Biochemist: The target is peptide methionine sulfoxide reductase MsrB, from Alphaproteobacteria.

Target sequence: MDSTIAGKDTSGRVEMSEEEWRAKLTPEQYRVCRGHGTERAFTGAYWNTKDPGTYLCACCGQELFSSQSKYDSGSGWPSFWQPVVDGALGTQTDKSMFMTRTEVHCSRCNAHLGHVFPDGPEPTGERYCINSASLAFNPSQEGDATKK

Starting binder: GEQKIRRLVAEFFYEEDYDPYFYDRLFREFRRKILLKKSKEITFEDFLKYAREELSGELFERLLEFLRKR

Structure prediction before any mutation:
């Protein structure tokens, strides 16, 4: 198997010290992405956004989700039914007292993104419930393509 | 509508220091039960009937007080 590298990332991974992350990220981004926090529902930047474009990791800039997979789950968090590519995300089993959840993180820098649930829409049946604080939005350039 | 109800209920459980996902799970169960009775636009009264049955009496009374201050 060959890894697919998006953009100019020749290292494959991004690692920084905690101090470097704190300097790069806002306190809320750090708390969520590096501290595994969950933003409060209905307060993030992207829970109700419908603009076309691509959602990037707030920490390292890797492409994670497309607006084409975004949908309104009613949860108050950005929700997607698949990532841009299978290798964009890593997962980890997250066991709590009464339930098992699947944690989702950026495969490049391990930023915590949120969780995936099996109650999503077709075609995947999956719901990636993602913190806005873990995302940056790159609006579609579709309208500018004719100028190249 | 339902979004307004969800926002207030989410805020309540956040202030009660519940897991952030708890309110959403509660609403998914609520919607599942409503679908068994036909799809309708929900009201606070619809949700409160469900919540009275699912939450402890003390927690439910705190929810009512929170909503009254709205």

Structural biologist: Every structure here, and every verdict on whether a change helps, hurts or preserves binding, is computed rather than measured.

Biochemist: The first trial is R7->K + D24->E + R25->E. The binder's R7 touches the target's F42, D24 meets its S75 and forms a salt bridge with its R127, and R25 lies against its M99. What happens?

Structural biologist: Predicted binding is far weaker. K7 adds the target's W47, E24 adds its W77, and E25 trades M99 for its S96, F98 and R101. The binder's R28 stops resting against R127, but the contacts don't readily explain so large a drop.

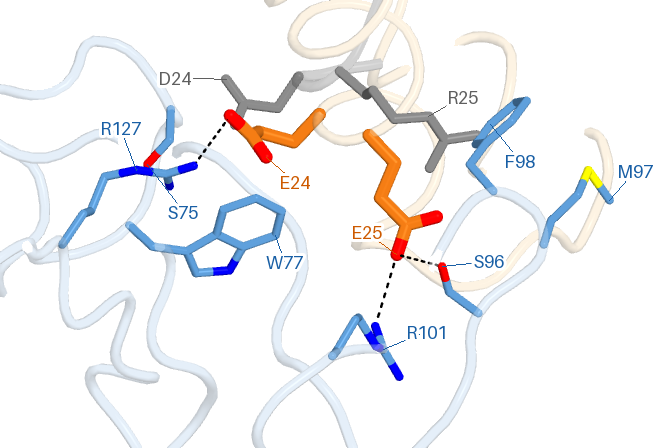
D24->E and R25->E near the target's S75, F98, R101 and R127, with old side chains gray, new ones orange and target residues blue. Each close-up shows one of several predicted models, with close polar atoms joined by dashes; the text counts only contacts that most of the models share.

Biochemist: Next is R6->H + D19->P + P20->R. R6 touches the target's F42 and hydrogen-bonds to its G74 backbone, while loop residues D19 and P20 meet its R101 and its T38 and W77, respectively.

Structural biologist: These are predicted to diminish binding greatly, leaving no reliable placement. Losing D19's salt bridge and moving the proline could both upset the loop.

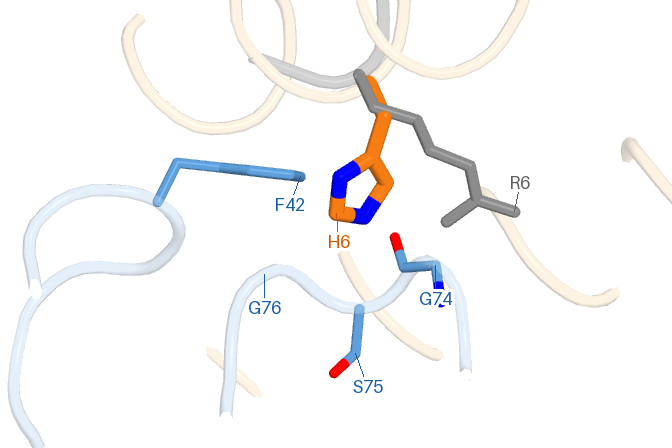
R6->H, overlaid on the earlier pose, near the target's F42 and G74.

Biochemist: What about R6->H + A10->P + Y14->M, in the first helix? Besides R6's contacts, A10 sits against the target's F42 and Y14 against its R40.

Structural biologist: Predicted binding falls steeply, and the pose becomes uncertain. Proline tends to break helices, making P10 a suspect, though it isn't tested alone.

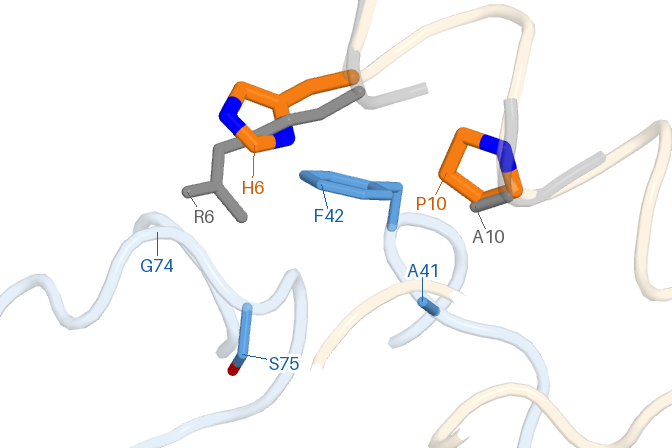
R6->H and A10->P, overlaid on the earlier pose, near the target's F42 and G74.

Biochemist: And R7->L + A10->I + Y23->L? All three original residues touch the target's F42. Y23, in the second helix, also meets its A41 and W77 and hydrogen-bonds to its S75 backbone.

Structural biologist: Much weaker predicted binding, with no dependable pose. Branched side chains may fit poorly around F42, however hydrophobic they are.

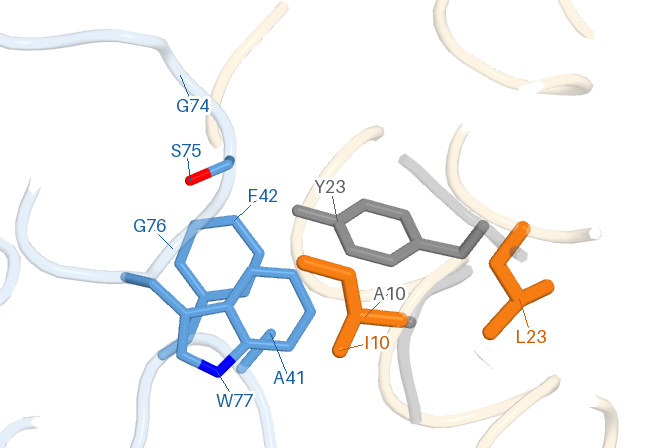
Y23->L and A10->I, overlaid on the earlier pose, near the target's F42 and W77.

Biochemist: How does Y23->I fare alone, at that same spot by the target's F42 and W77?

Structural biologist: It is enough to diminish predicted binding sharply and leave the placement unresolved. Isoleucine has neither a flat ring nor a polar group, and this site may favor that combination.

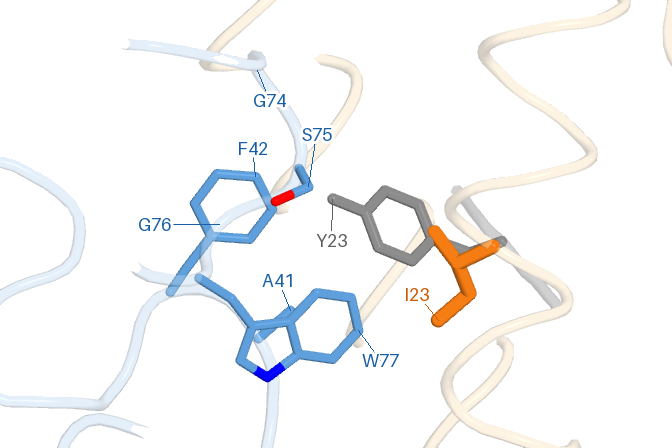
Y23->I, overlaid on the earlier pose, near the target's F42, S75 and W77.

Biochemist: Then Q3->L + A10->V + Y23->F. Q3 touches the target's W47, and A10 and Y23 share its F42.

Structural biologist: Predicted binding is far weaker, and the complex is uncertain. Phenylalanine keeps the ring but lacks the hydroxyl, while valine may crowd F42. Their effects can't be separated from that of L3.

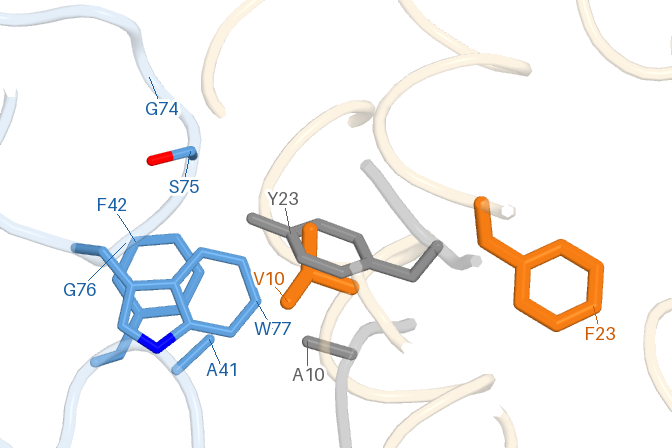
Y23->F and A10->V near the target's A41, F42 and W77.

Biochemist: What of R6->F + D24->N + R28->M? R6 bonds to the target's G74, D24 pairs with its R127, and R28 pairs with its D119 while lying against the like-charged R127.

Structural biologist: The set is predicted to diminish binding severely, with no trustworthy pose. Removing so many charged groups may cost the binder its polar anchors.

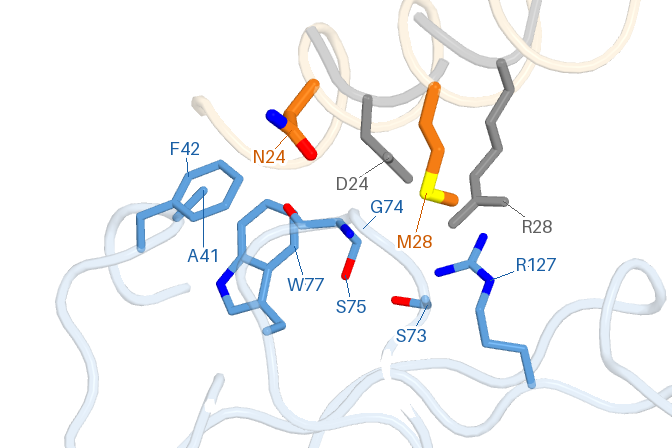
R28->M and D24->N near the target's S73, S75 and R127.

Biochemist: Now Y14->R, replacing the ring that rests against the target's R40.

Structural biologist: Predicted binding drops a long way, and the binder has no settled position. The tyrosine probably offers R40 a good surface, whereas another arginine would repel it.

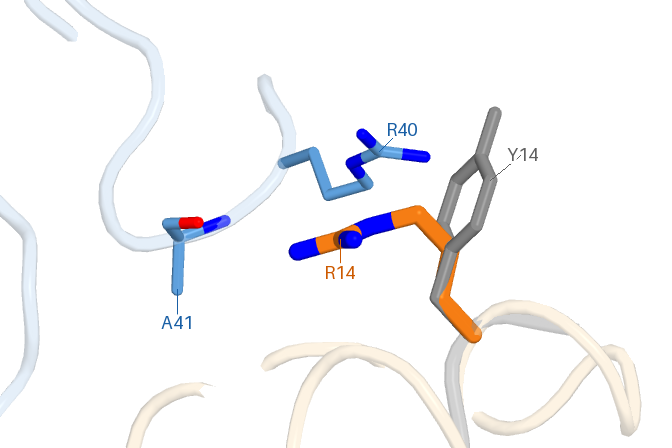
Y14->R, overlaid on the earlier pose, near the target's R40 and A41.

Biochemist: And P20->E, in the loop touching the target's T38 and W77?

Structural biologist: Predicted binding is weaker. E20 touches the same residues, so contacts don't explain it, but proline's rigidity may help shape the loop. The starting binder remains the working design.

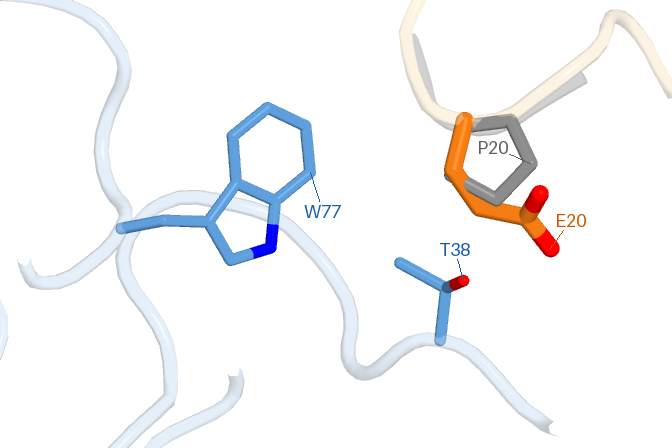
P20->E near the target's T38 and W77.

Biochemist: Next comes R7->K + Y23->H + K40->Y. R7 touches the target's F42, Y23 lies among its A41, F42, S75 and W77, and the binder's K40, in a loop, has no steady contact.

Structural biologist: Together they are predicted to boost binding, and this becomes the working design. K7 adds the target's W47. H23 keeps A41 and W77 but loses F42 and the S75 hydrogen bond, so that bond appears dispensable. Y40 stays off the interface, and the binder's P20 leaves W77. A compact polar ring may suit position 23, but no mutation can take individual credit.

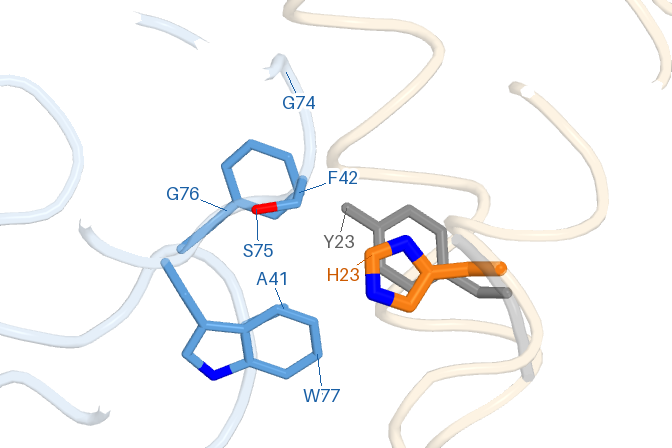
Y23->H near the target's A41, F42, S75 and W77.

Biochemist: On that design, what does R25->I do? R25 touches the target's M99 and now sits near its positive R101.

Structural biologist: Predicted binding is about the same, so R25 stays. I25 keeps the M99 contact, and the binder's Y21 gains the target's T38. The positive charge seems to matter little here.

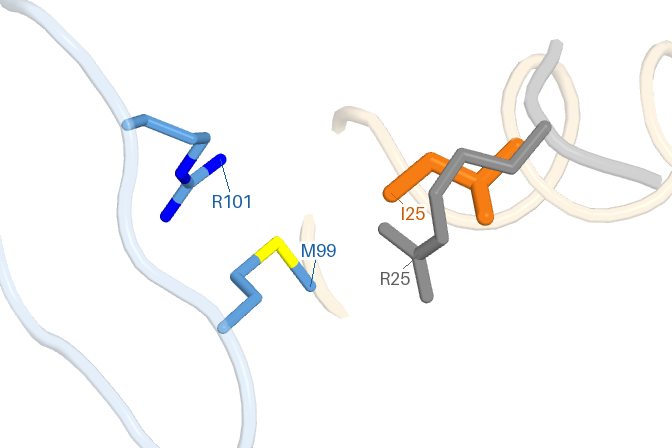
R25->I near the target's M99 and R101.

Biochemist: And R6->E + E11->K + Y14->F? R6 meets the target's F42 and G74, E11 forms a salt bridge with its R40, and Y14 lies against R40 too.

Structural biologist: Binding is predicted to be much weaker, with no credible pose. Either charge reversal could contribute: K11 may repel R40, and glutamate cannot donate a hydrogen bond as R6 does.

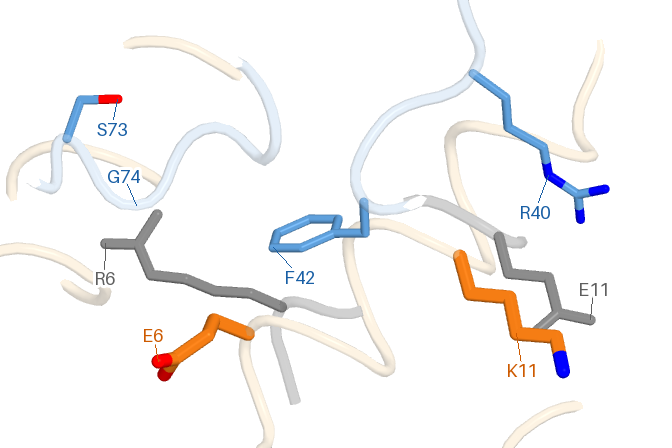
R6->E and E11->K, overlaid on the earlier pose, near the target's R40, F42 and G74.

Biochemist: What about D24->N by itself? D24 touches the target's S75 and pairs with its R127.

Structural biologist: Predicted binding is essentially unchanged, and D24 is retained. N24 keeps S75 but loses the salt bridge, and the binder's R28 stops resting on R127 and bonding to the target's S73 backbone. The bridge looks optional, which casts suspicion on R6->F or R28->M in the earlier trial containing N24.

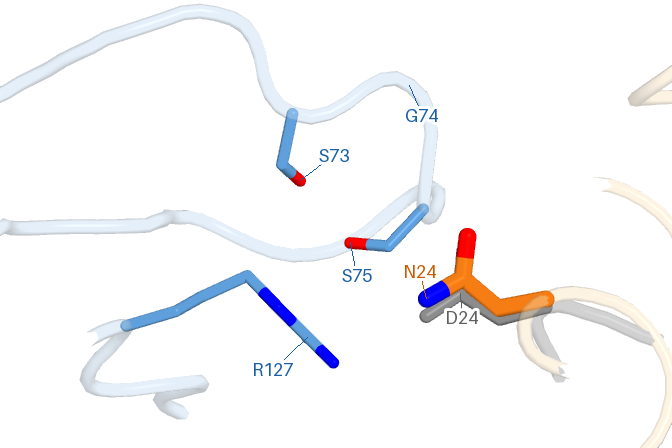
D24->N near the target's S73, S75 and R127.

Biochemist: Then R6->L + A10->E + H23->N. R6 bonds to the target's G74, A10 touches its F42, and H23 meets its A41 and W77.

Structural biologist: A large fall in predicted binding follows, and the pose is unreliable. The trial removes a hydrogen-bond donor and a ring while putting charge beside F42, and any of these could hurt.

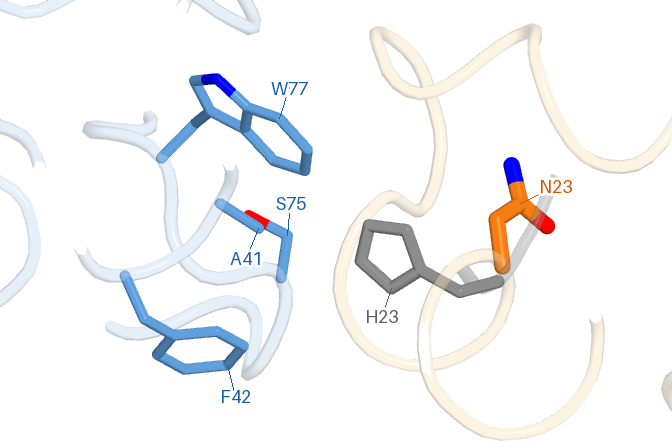
H23->N near the target's A41, F42 and W77.

Biochemist: How about A10->D + Y14->F + Y21->R? A10 and Y14 meet the target's F42 and R40. Y21 nestles among its W77, R101, H115 and F117, hydrogen-bonding to H115.

Structural biologist: This is predicted to diminish binding heavily, leaving the placement in doubt. Arginine may be unwelcome beside R101, as may aspartate against F42's ring.

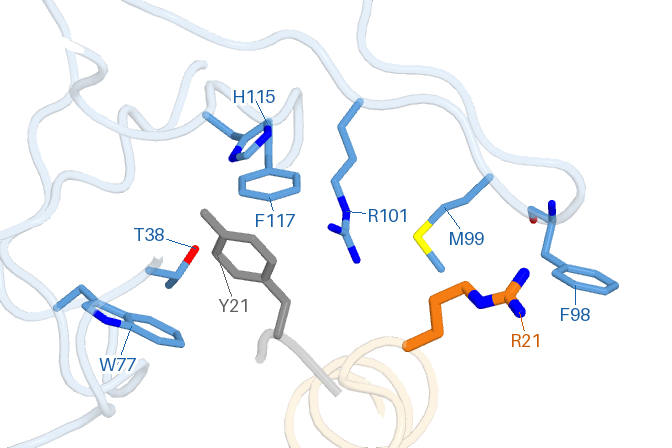
Y21->R, overlaid on the earlier pose, near the target's W77, R101, H115 and F117.

Biochemist: And F44->K, in the binder's third helix, where F44 has no steady target contact?

Structural biologist: Predicted binding is stronger, so K44 joins the working design. It makes no steady contact either, and the binder's R6 loses the target's F42. The contacts don't explain the gain, which might come indirectly through the binder's fold.

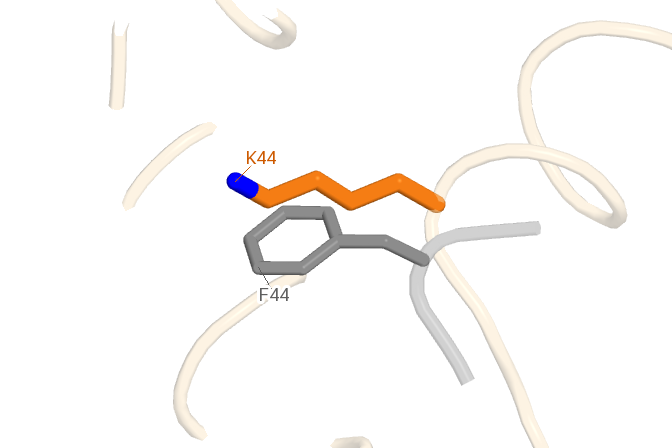
F44->K, with no target residue close enough to draw.

Biochemist: What about Q3->L + Y21->S + H23->R? Q3 touches the target's W47, Y21 sits by its H115 and F117, and H23 now touches just its W77.

Structural biologist: Predicted binding is far weaker, with no convincing pose. Both rings against W77 are gone, and serine is probably too small to fill Y21's place, though the three mutations can't be disentangled.

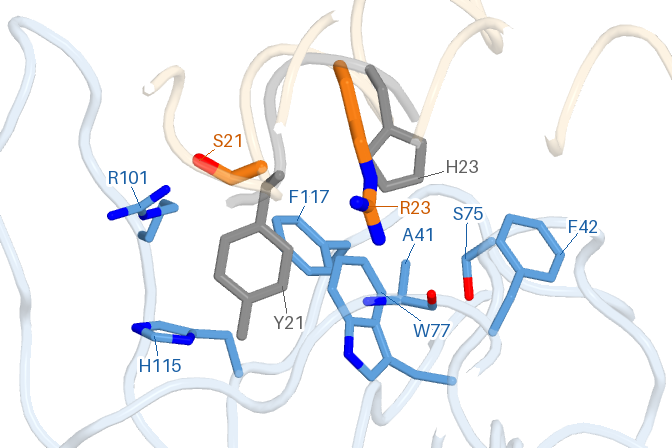
Y21->S and H23->R, overlaid on the earlier pose, near the target's W77, H115 and F117.

Biochemist: Which design is best overall?

Structural biologist: The one carrying R7->K + Y23->H + K40->Y + F44->K. Its predicted binding is far stronger than the starting binder's, and its interface is modelled with confidence.

Final binder: GEQKIRKLVAEFFYEEDYDPYFHDRLFREFRRKILLKKSYEITKEDFLKYAREELSGELFERLLEFLRKR

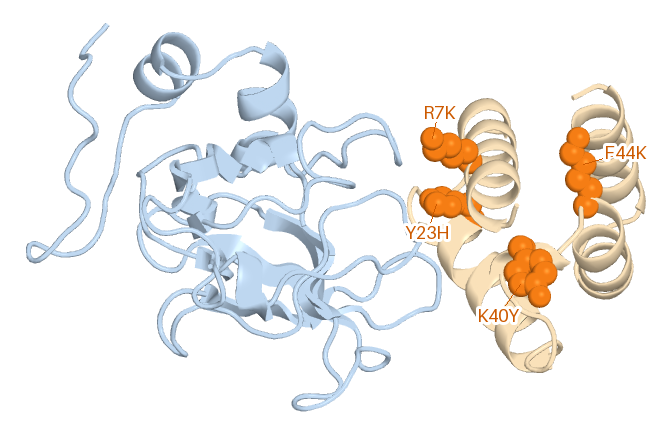
The final complex, with the target pale blue, the binder pale orange and side chains that differ from the start as orange spheres.

Biochemist: So what does this target want from a binder?

Structural biologist: The predictions favor rings in three places: Y14 against the target's R40, Y21 among its W77, R101, H115 and F117, and a polar ring such as H23 against its W77. They also favor proline at binder position 20, by the target's T38. Single mutations argue against arginine at 14, glutamate at 20 and isoleucine at 23.

Less certainly, because they change only in groups, the predictions favor keeping Y21, a small A10 against the target's F42, Q3 and K7 by its W47, R6 reaching its G74 backbone, and D19 and R28 paired with its R101 and D119. Bulk, charge or proline at binder position 10 looks best avoided. There is more freedom at 24 and 25, where asparagine and isoleucine are each tolerated, and lysine is favored over phenylalanine at 44, away from the interface.